# Mutating a minibinder against arsenate reductase

Target, arsenate reductase: MSVTIYHNPRCSKSRTTLELLQDKGAELTIVEYLNTPPSALELQNILGMLGMSPRELMRQKEAREAGLDDPALDDEALIAGMVANPIVIERPIVVAGGKARIGRPPEGVLDIL

Starting minibinder: SREEKLIRFWYVLDYIEDRFGVNISEDPISSELVDDTRKYYKRGDPRRARYYLRRLRRLYRGQPREFRDFIDALIILFR

Co-folded model of the target and the binder:
């Protein structure tokens, strides 16, 4: 099964999630999204699979620091903000078989495999 | 079970990070202590896991006293 992880190697949960996926023998694509931010279209697809709004995908402290907590910003602006400031994106995100899960806790990603 | 306690560890850690405004999971030193804590607990060595939790407690000794109380709860969880 082909699996993509949007990975931050500094984050313990992201590292633990990657380890769990490797232990399952998944065919992995690792995206270090801080270096290669997802496109706006890619984020829209991920949000659809997660069933989340852009605000629900954002790390609250980092969003506030980037000025993305402004309630006047619409979804298009928030998605553009995530592309420009990928640090605000909650991590890790795992995509498999048209489903997505945030690895918080990491063990929860096993549900979509 | 050990697996249930490992999952609960993450929920408590998230609560600590949110309540005290700290980034334990991404700090190079404290995130390594988190990794070691979980590694040894998963191996069935709770005594060594608790050693790494005590090191985490010491690293954050400048935090309010209730921070220590939450780390102590993790130490109890991993008995």
């Amino acid at each position: 099964m082909s699996v993509t992880i949007y990975h931050n190697p500094r984050c313990s949960k992201s590292r633990t999630t990657l380890e769990l996926l490797q232990d399952k023998g998944a065919e992995l694509t690792i995206v270090e999204y801080l270096n290669t931010p997802p496109s706006a279209l890619e984020l829209q697809n991920i949000l659809g699979m997660l069933g989340m709004s852009p605000r629900e995908l954002m790390r609250q402290k980092e969003a506030r620091e980037a000025g993305l907590d402004d309630p006047a910003l619409d979804d298009e602006a928030l998605i553009a903000g995530m592309v420009a400031n990928p640090i605000v994106i909650e991590r890790p995100i795992v995509v498999a078989g048209g489903k997505a899960r945030i690895g918080r806790p990491p063990e929860g990603v096993l549900d979509i495999l | 079970s050990r697996e249930e306690k490992l999952i609960r560890f993450w929920y408590v850690l998230d609560y600590i990070e949110d309540r005290f405004g700290v980034n334990i999971s991404e700090d190079p030193i404290s995130s390594e202590l988190v990794d070691d804590t979980r590694k040894y607990y998963k191996r069935g060595d709770p005594r060594r896991a608790r050693y790494y939790l005590r090191r985490l407690r010491r690293l954050y000794r400048g935090q309010p006293r209730e921070f220590r109380d939450f780390i102590d709860a993790l130490i109890i969880l991993f008995r």

All structures and outcomes were computed rather than measured, with each mutation judged by how a model rated the predicted interface.

## 1. W10→M

W10→M, in the binder's first helix, scored far below the starting design, which remained the baseline. The tryptophan had rested against target residues S12, K13, T16, P105 and P106, and without it the binder could not be placed reliably. A slim, flexible methionine probably could not cover the same surface as the broad ring.

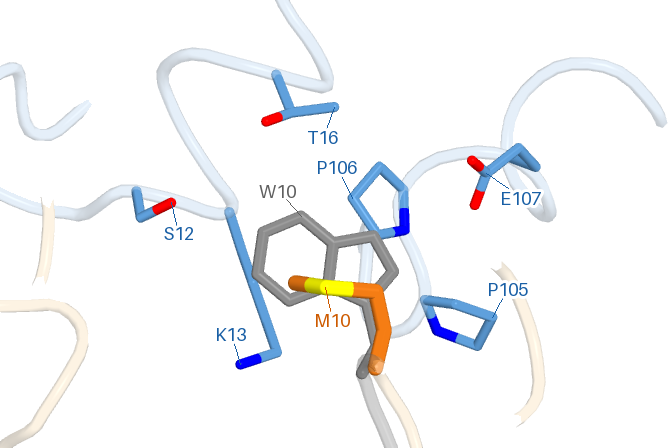
W10→M, with the old side chain in gray, the new one in orange, and target S12, K13, T16, P105, P106 and E107 in blue. The close-ups each come from a single predicted structure, whose polar contacts are dashed; the text counts only contacts that most of the models share.

## 2. E26→P

The loop mutation E26→P was predicted to weaken binding sharply and was discarded. The glutamate had formed salt bridges with target R59 and R91, hydrogen-bonded to N8 and touched C11. The mutant's position was uncertain. Proline offered the arginines no charge and may also have distorted the loop.

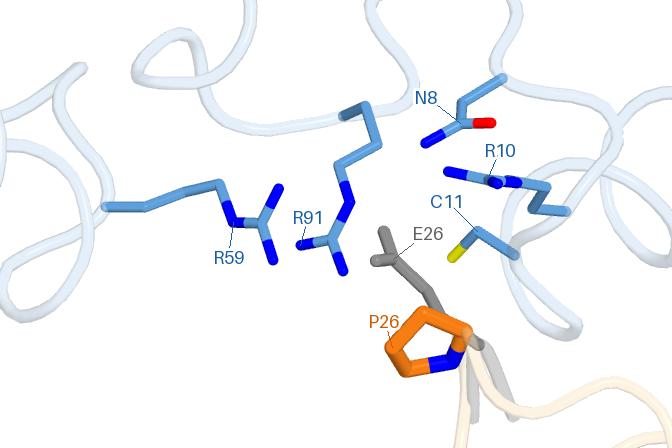
E26→P, superimposed on the earlier design's pose, with target N8, R10, C11, R59 and R91.

## 3. V34→M

With V34→M in helix 2, the mutant scored below the baseline and was dropped. Both side chains only grazed target S12, but binder S25 and S31 each lost a backbone hydrogen bond to that serine. The longer methionine may have nudged its neighbours out of place.

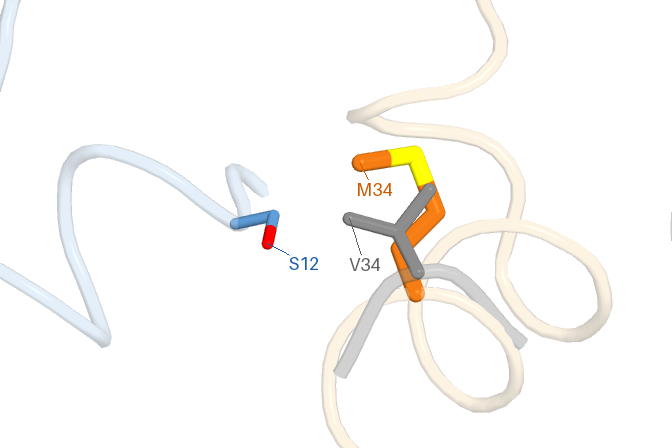
V34→M beside target S12.

## 4. S31→Q

S31→Q, also in helix 2, scored far below the baseline and was not kept. The serine had hydrogen-bonded to target R15 and, through its backbone, to S12. No dependable arrangement emerged for the mutant, perhaps because this close approach left little room for glutamine.

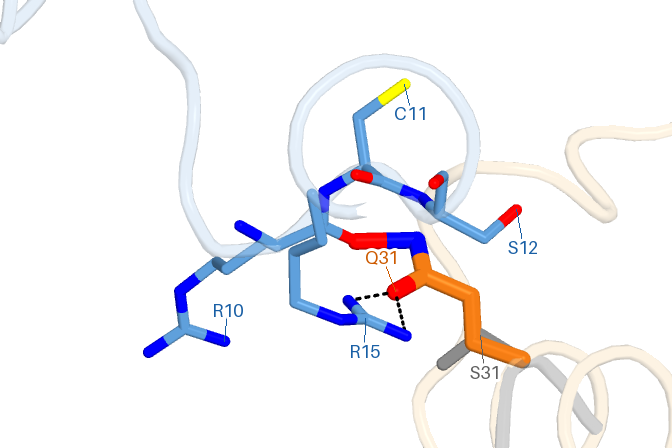
S31→Q with target R10, C11, S12 and R15.

## 5. I7→H

Predicted binding weakened greatly with I7→H in helix 1, so isoleucine stayed. It had lain against target E107, whereas the histidine mutant could not be positioned with confidence. The site may have suited a branched, nonpolar side chain better than a polar ring, despite the nearby charge.

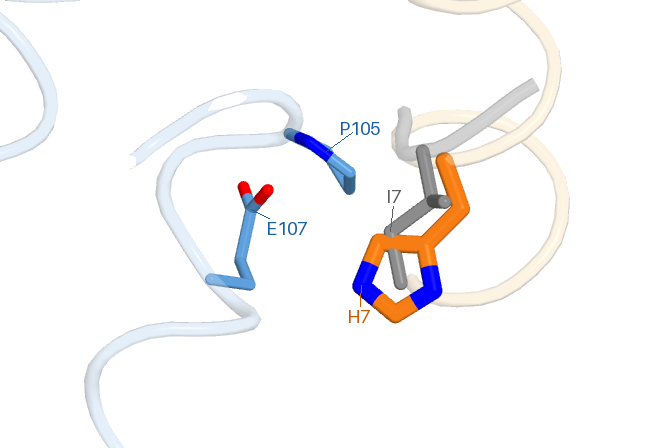
I7→H near target P105 and E107.

## 6. Y51→R

Y51→R, in helix 3, scored above the starting design and became the baseline. Neither residue touched the target consistently, so the contacts did not explain the gain. An indirect effect on the binder's fold or charge was possible.

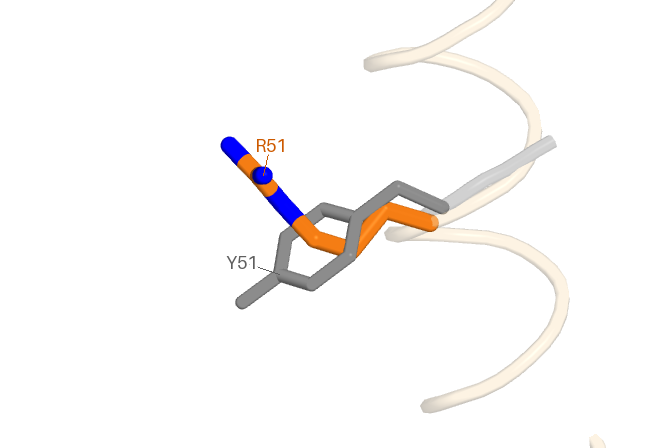
Y51→R, with no target residue near enough to show.

## 7. D27→E

The loop mutation D27→E scored far below the new baseline and was rejected. The aspartate had made no lasting contact with the target, yet adding one carbon left the complex poorly defined. Since the charge was unchanged, the shorter side chain may have mattered for the loop's own shape.

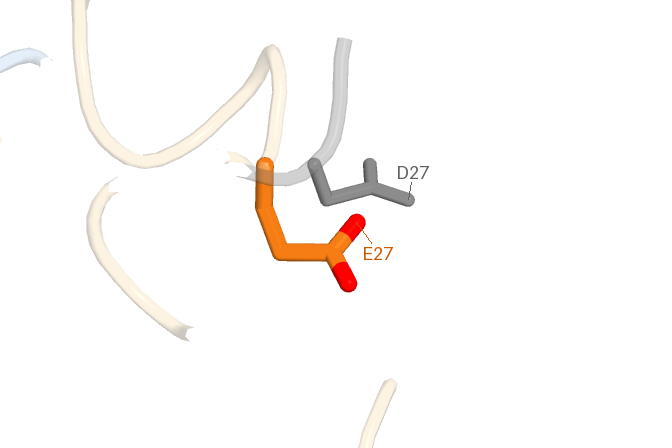
D27→E, with no target residue within drawing range.

## 8. V34→N

V34→N, in helix 2, was predicted to weaken binding severely, and valine was retained. Valine had only brushed target S12, but the asparagine mutant had no reliable placement. Together with the methionine result, this suggested a preference for a compact, nonpolar residue here.

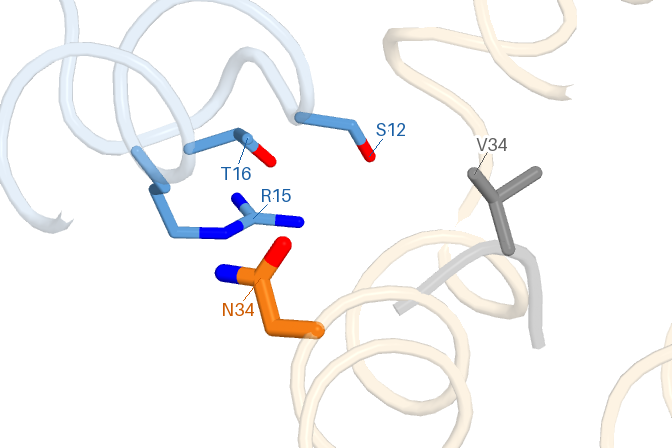
V34→N, overlaid on the earlier design's pose, with target S12, R15 and T16.

## 9. S25→D

S25→D, in the loop, was predicted to strengthen binding greatly and joined R51 in the baseline. Serine had bonded to target S12 only through its own backbone. Aspartate kept the backbone-to-backbone bond, nestled against target C11, S12 and K13, hydrogen-bonded to the backbones of the latter two, and formed salt bridges with R91 and R104.

Binder S31 lost its backbone bond to target S12. A short acid was a natural match for backbone amides flanked by arginines, although this mutant could not show which new contacts, if any, produced the gain.

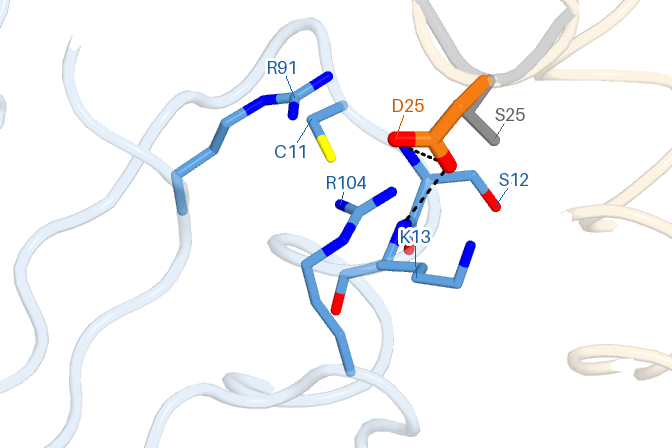
S25→D among target C11, S12, K13, R91 and R104.

## 10. D35→Q

The helix 2 mutant D35→Q scored far below the baseline and was set aside. Aspartate had hydrogen-bonded to target S12 and formed a salt bridge with R15. Glutamine still touched and hydrogen-bonded to R15, but lost both the charge pairing and the S12 bond. Those losses probably outweighed a new bond from binder D25 to target S12.

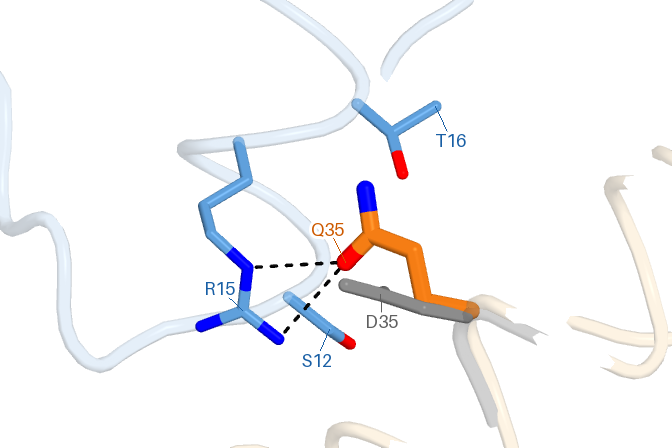
D35→Q with target S12, R15 and T16.

## 11. K42→W

K42→W, in helix 2, left predicted binding essentially unchanged and was not adopted. Lysine had just reached target L20, and tryptophan found no steady partner. Elsewhere, binder I7 shifted from target E107 to P105, binder R38 met target T16, and binder W10 left target S12. Position 42 appeared to be peripheral.

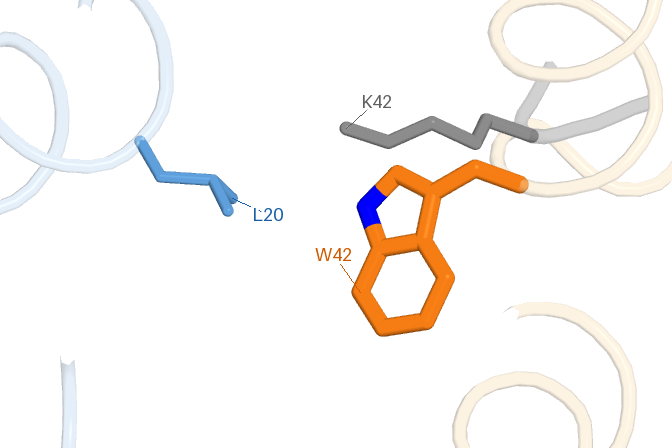
K42→W near target L20.

## 12. D25→W

D25→W, in the loop, scored below the baseline, so aspartate remained. Tryptophan preserved the backbone bond with target S12 and leaned on K13, but gave up the side-chain hydrogen bonds and both salt bridges. New contacts from binder R38 to target T16 and E19 did not compensate. The large ring may have fitted awkwardly, as binder W10 also lost touch with target S12.

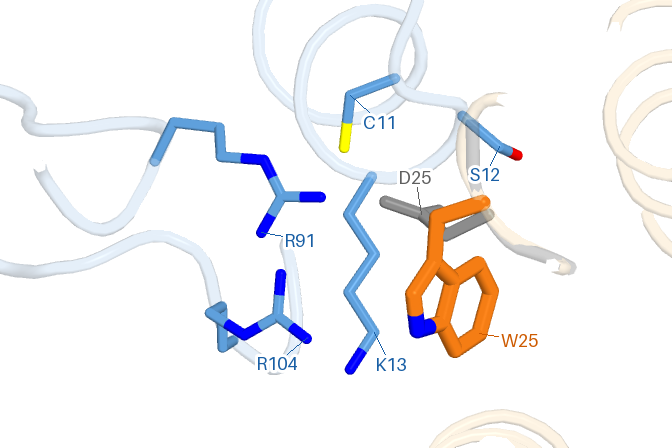
D25→W with target C11, S12, K13, R91 and R104.

## 13. R38→Y

Predicted binding strengthened with R38→Y in helix 2, which was carried forward with D25 and R51. Arginine had formed a salt bridge with target E107. Tyrosine hydrogen-bonded to that glutamate instead and packed against both it and T16. Binder V34 also settled onto target S12 as binder W10 left it. A ring offering both surface contact and a polar tip seemed to suit this patch better than a flexible charged chain.

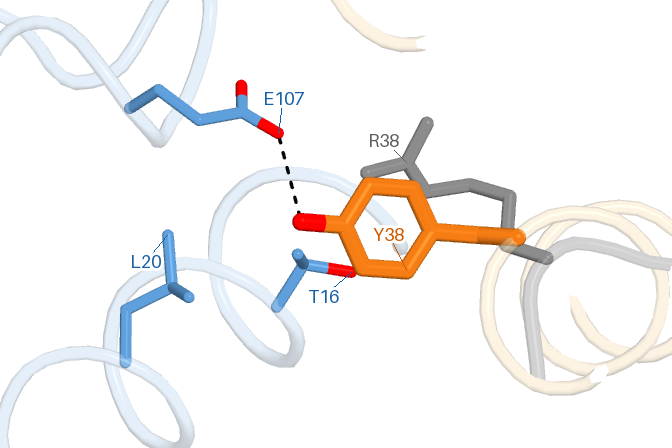
R38→Y with target T16, L20 and E107.

## 14. S31→E

S31→E, in helix 2, scored far below the updated baseline and was discarded. Serine had bonded to target R15 through both backbone and side chain. Glutamate made a salt bridge with R15 and a backbone bond to S12, while binder E17 gained a salt bridge with target R104. These favorable-looking contacts did not explain the drop, though size may have been the problem, as with glutamine.

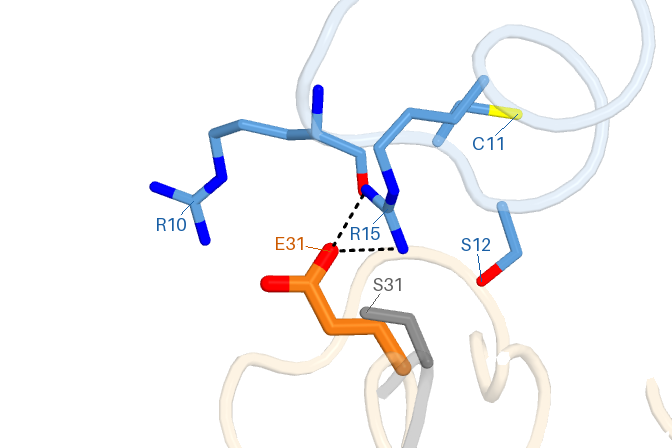
S31→E beside target R10, C11, S12 and R15.

## 15. D25→Y

The loop mutant D25→Y scored about level with the baseline, which was retained. Tyrosine kept the backbone bond with target S12 and lay against K13, but the salt bridges to R91 and R104 disappeared, as did binder D35's bond to target S12. The negative charge thus seemed dispensable in this background, perhaps because packing replaced it.

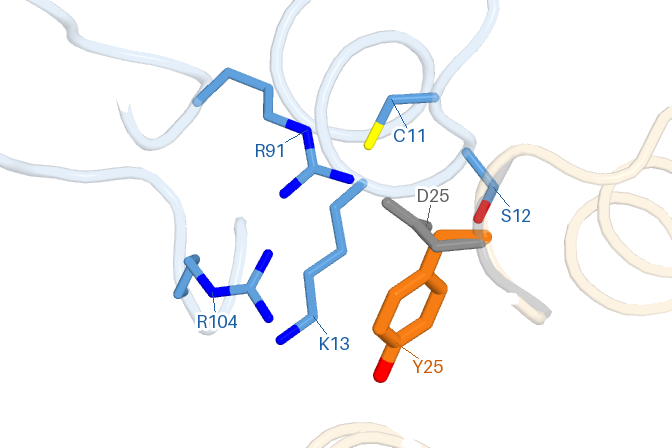
D25→Y among target C11, S12, K13, R91 and R104.

## 16. S31→Y

S31→Y, in helix 2, was predicted to weaken binding substantially and was rejected. Tyrosine rested on target R15 without serine's hydrogen bonds. Binder D25 also lost its bond to the backbone of target K13, and binder E26 its bond to target N8. Amide, acid and aromatic replacements had all fared badly, suggesting a need for serine's small size or precise bonding geometry.

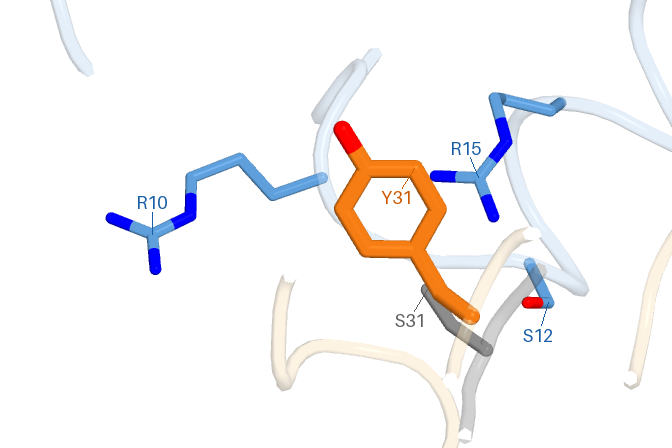
S31→Y with target R10, S12 and R15.

## 17. E17→Y

With E17→Y in helix 1, the mutant scored below the baseline and was dropped. Glutamate had only skimmed target R104, whereas tyrosine touched K61 and hydrogen-bonded to E62. However, binder I7 lost target E107, and binder D25 rearranged, leaving target C11 and pairing with K13. Reaching a new patch may have disturbed the established one.

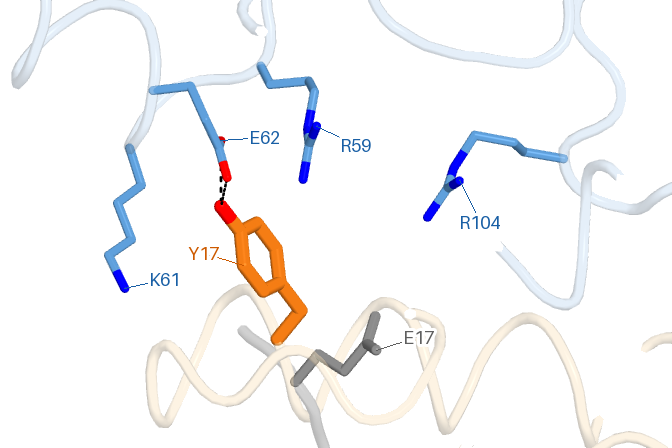
E17→Y near target R59, K61, E62 and R104.

## 18. D25→L

D25→L made no appreciable difference to predicted binding, and the baseline kept aspartate. Like tyrosine, leucine held the loop's backbone bond with target S12 and packed against K13 without any salt bridge. This supported the inference that nonpolar contact could stand in for the acid's interactions.

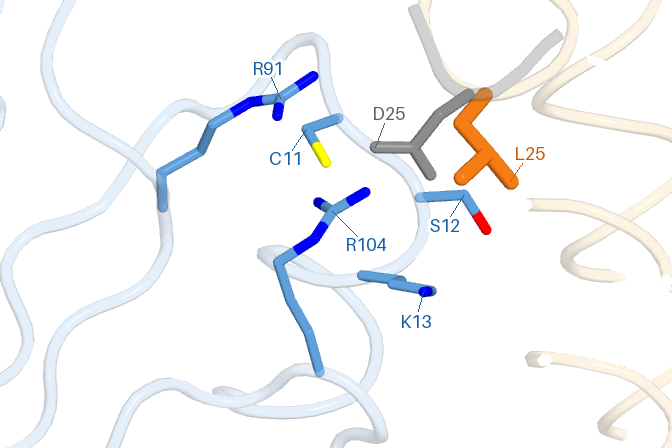
D25→L with target C11, S12, K13, R91 and R104.

## 19. D25→P

The loop mutation D25→P scored far below the baseline and was not kept. Aspartate's bonds gave way to glancing contacts with target R10, C11, S12, K13 and R15, and binder S31 lost its backbone bond to target R15. Every other residue tried here had made the backbone-to-backbone bond with target S12. Proline, rigid and lacking an amide hydrogen, did not, which probably explained the loss.

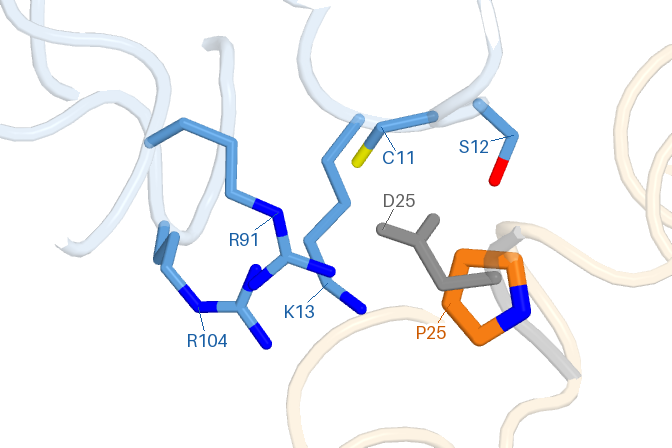
D25→P beside target C11, S12, K13, R91 and R104.

## The final design and what the predictions favored

The best design carried S25→D, R38→Y and Y51→R. It scored far above the start, with a confidently predicted interface.

Final sequence: SREEKLIRFWYVLDYIEDRFGVNIDEDPISSELVDDTYKYYKRGDPRRARRYLRRLRRLYRGQPREFRDFIDALIILFR

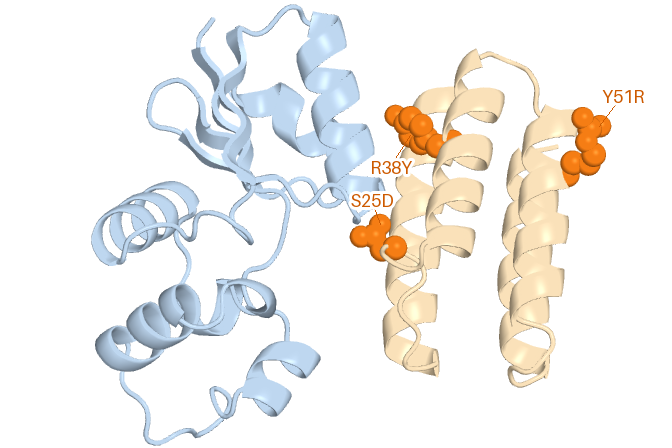
The final complex, with the target in pale blue, the binder in pale orange and the mutated side chains as orange spheres.

The predictions favored binder acids facing the target's basic residues: E26 against R59 and R91, and D35 against R15. Binder D14 likewise paired with target K13 and R104, though it was never mutated. Across the target's T16, P105, P106 and E107 patch, they favored nonpolar and aromatic packing from binder I7, W10 and Y38, alongside the untested Y11.

Near target S12, the preferred binder had a small serine at 31, a compact valine at 34, and a backbone able to hydrogen-bond at 25. Aspartate scored far above serine at 25, but leucine and tyrosine later matched it. Away from the interface, D27 and R51 were preferred for reasons the contacts did not reveal.

The predictions argued against proline at 25 or 26, tryptophan at 25, larger residues at 31, removing the charge at 35, and tyrosine at 17. Added contacts alone were a poor guide to predicted binding.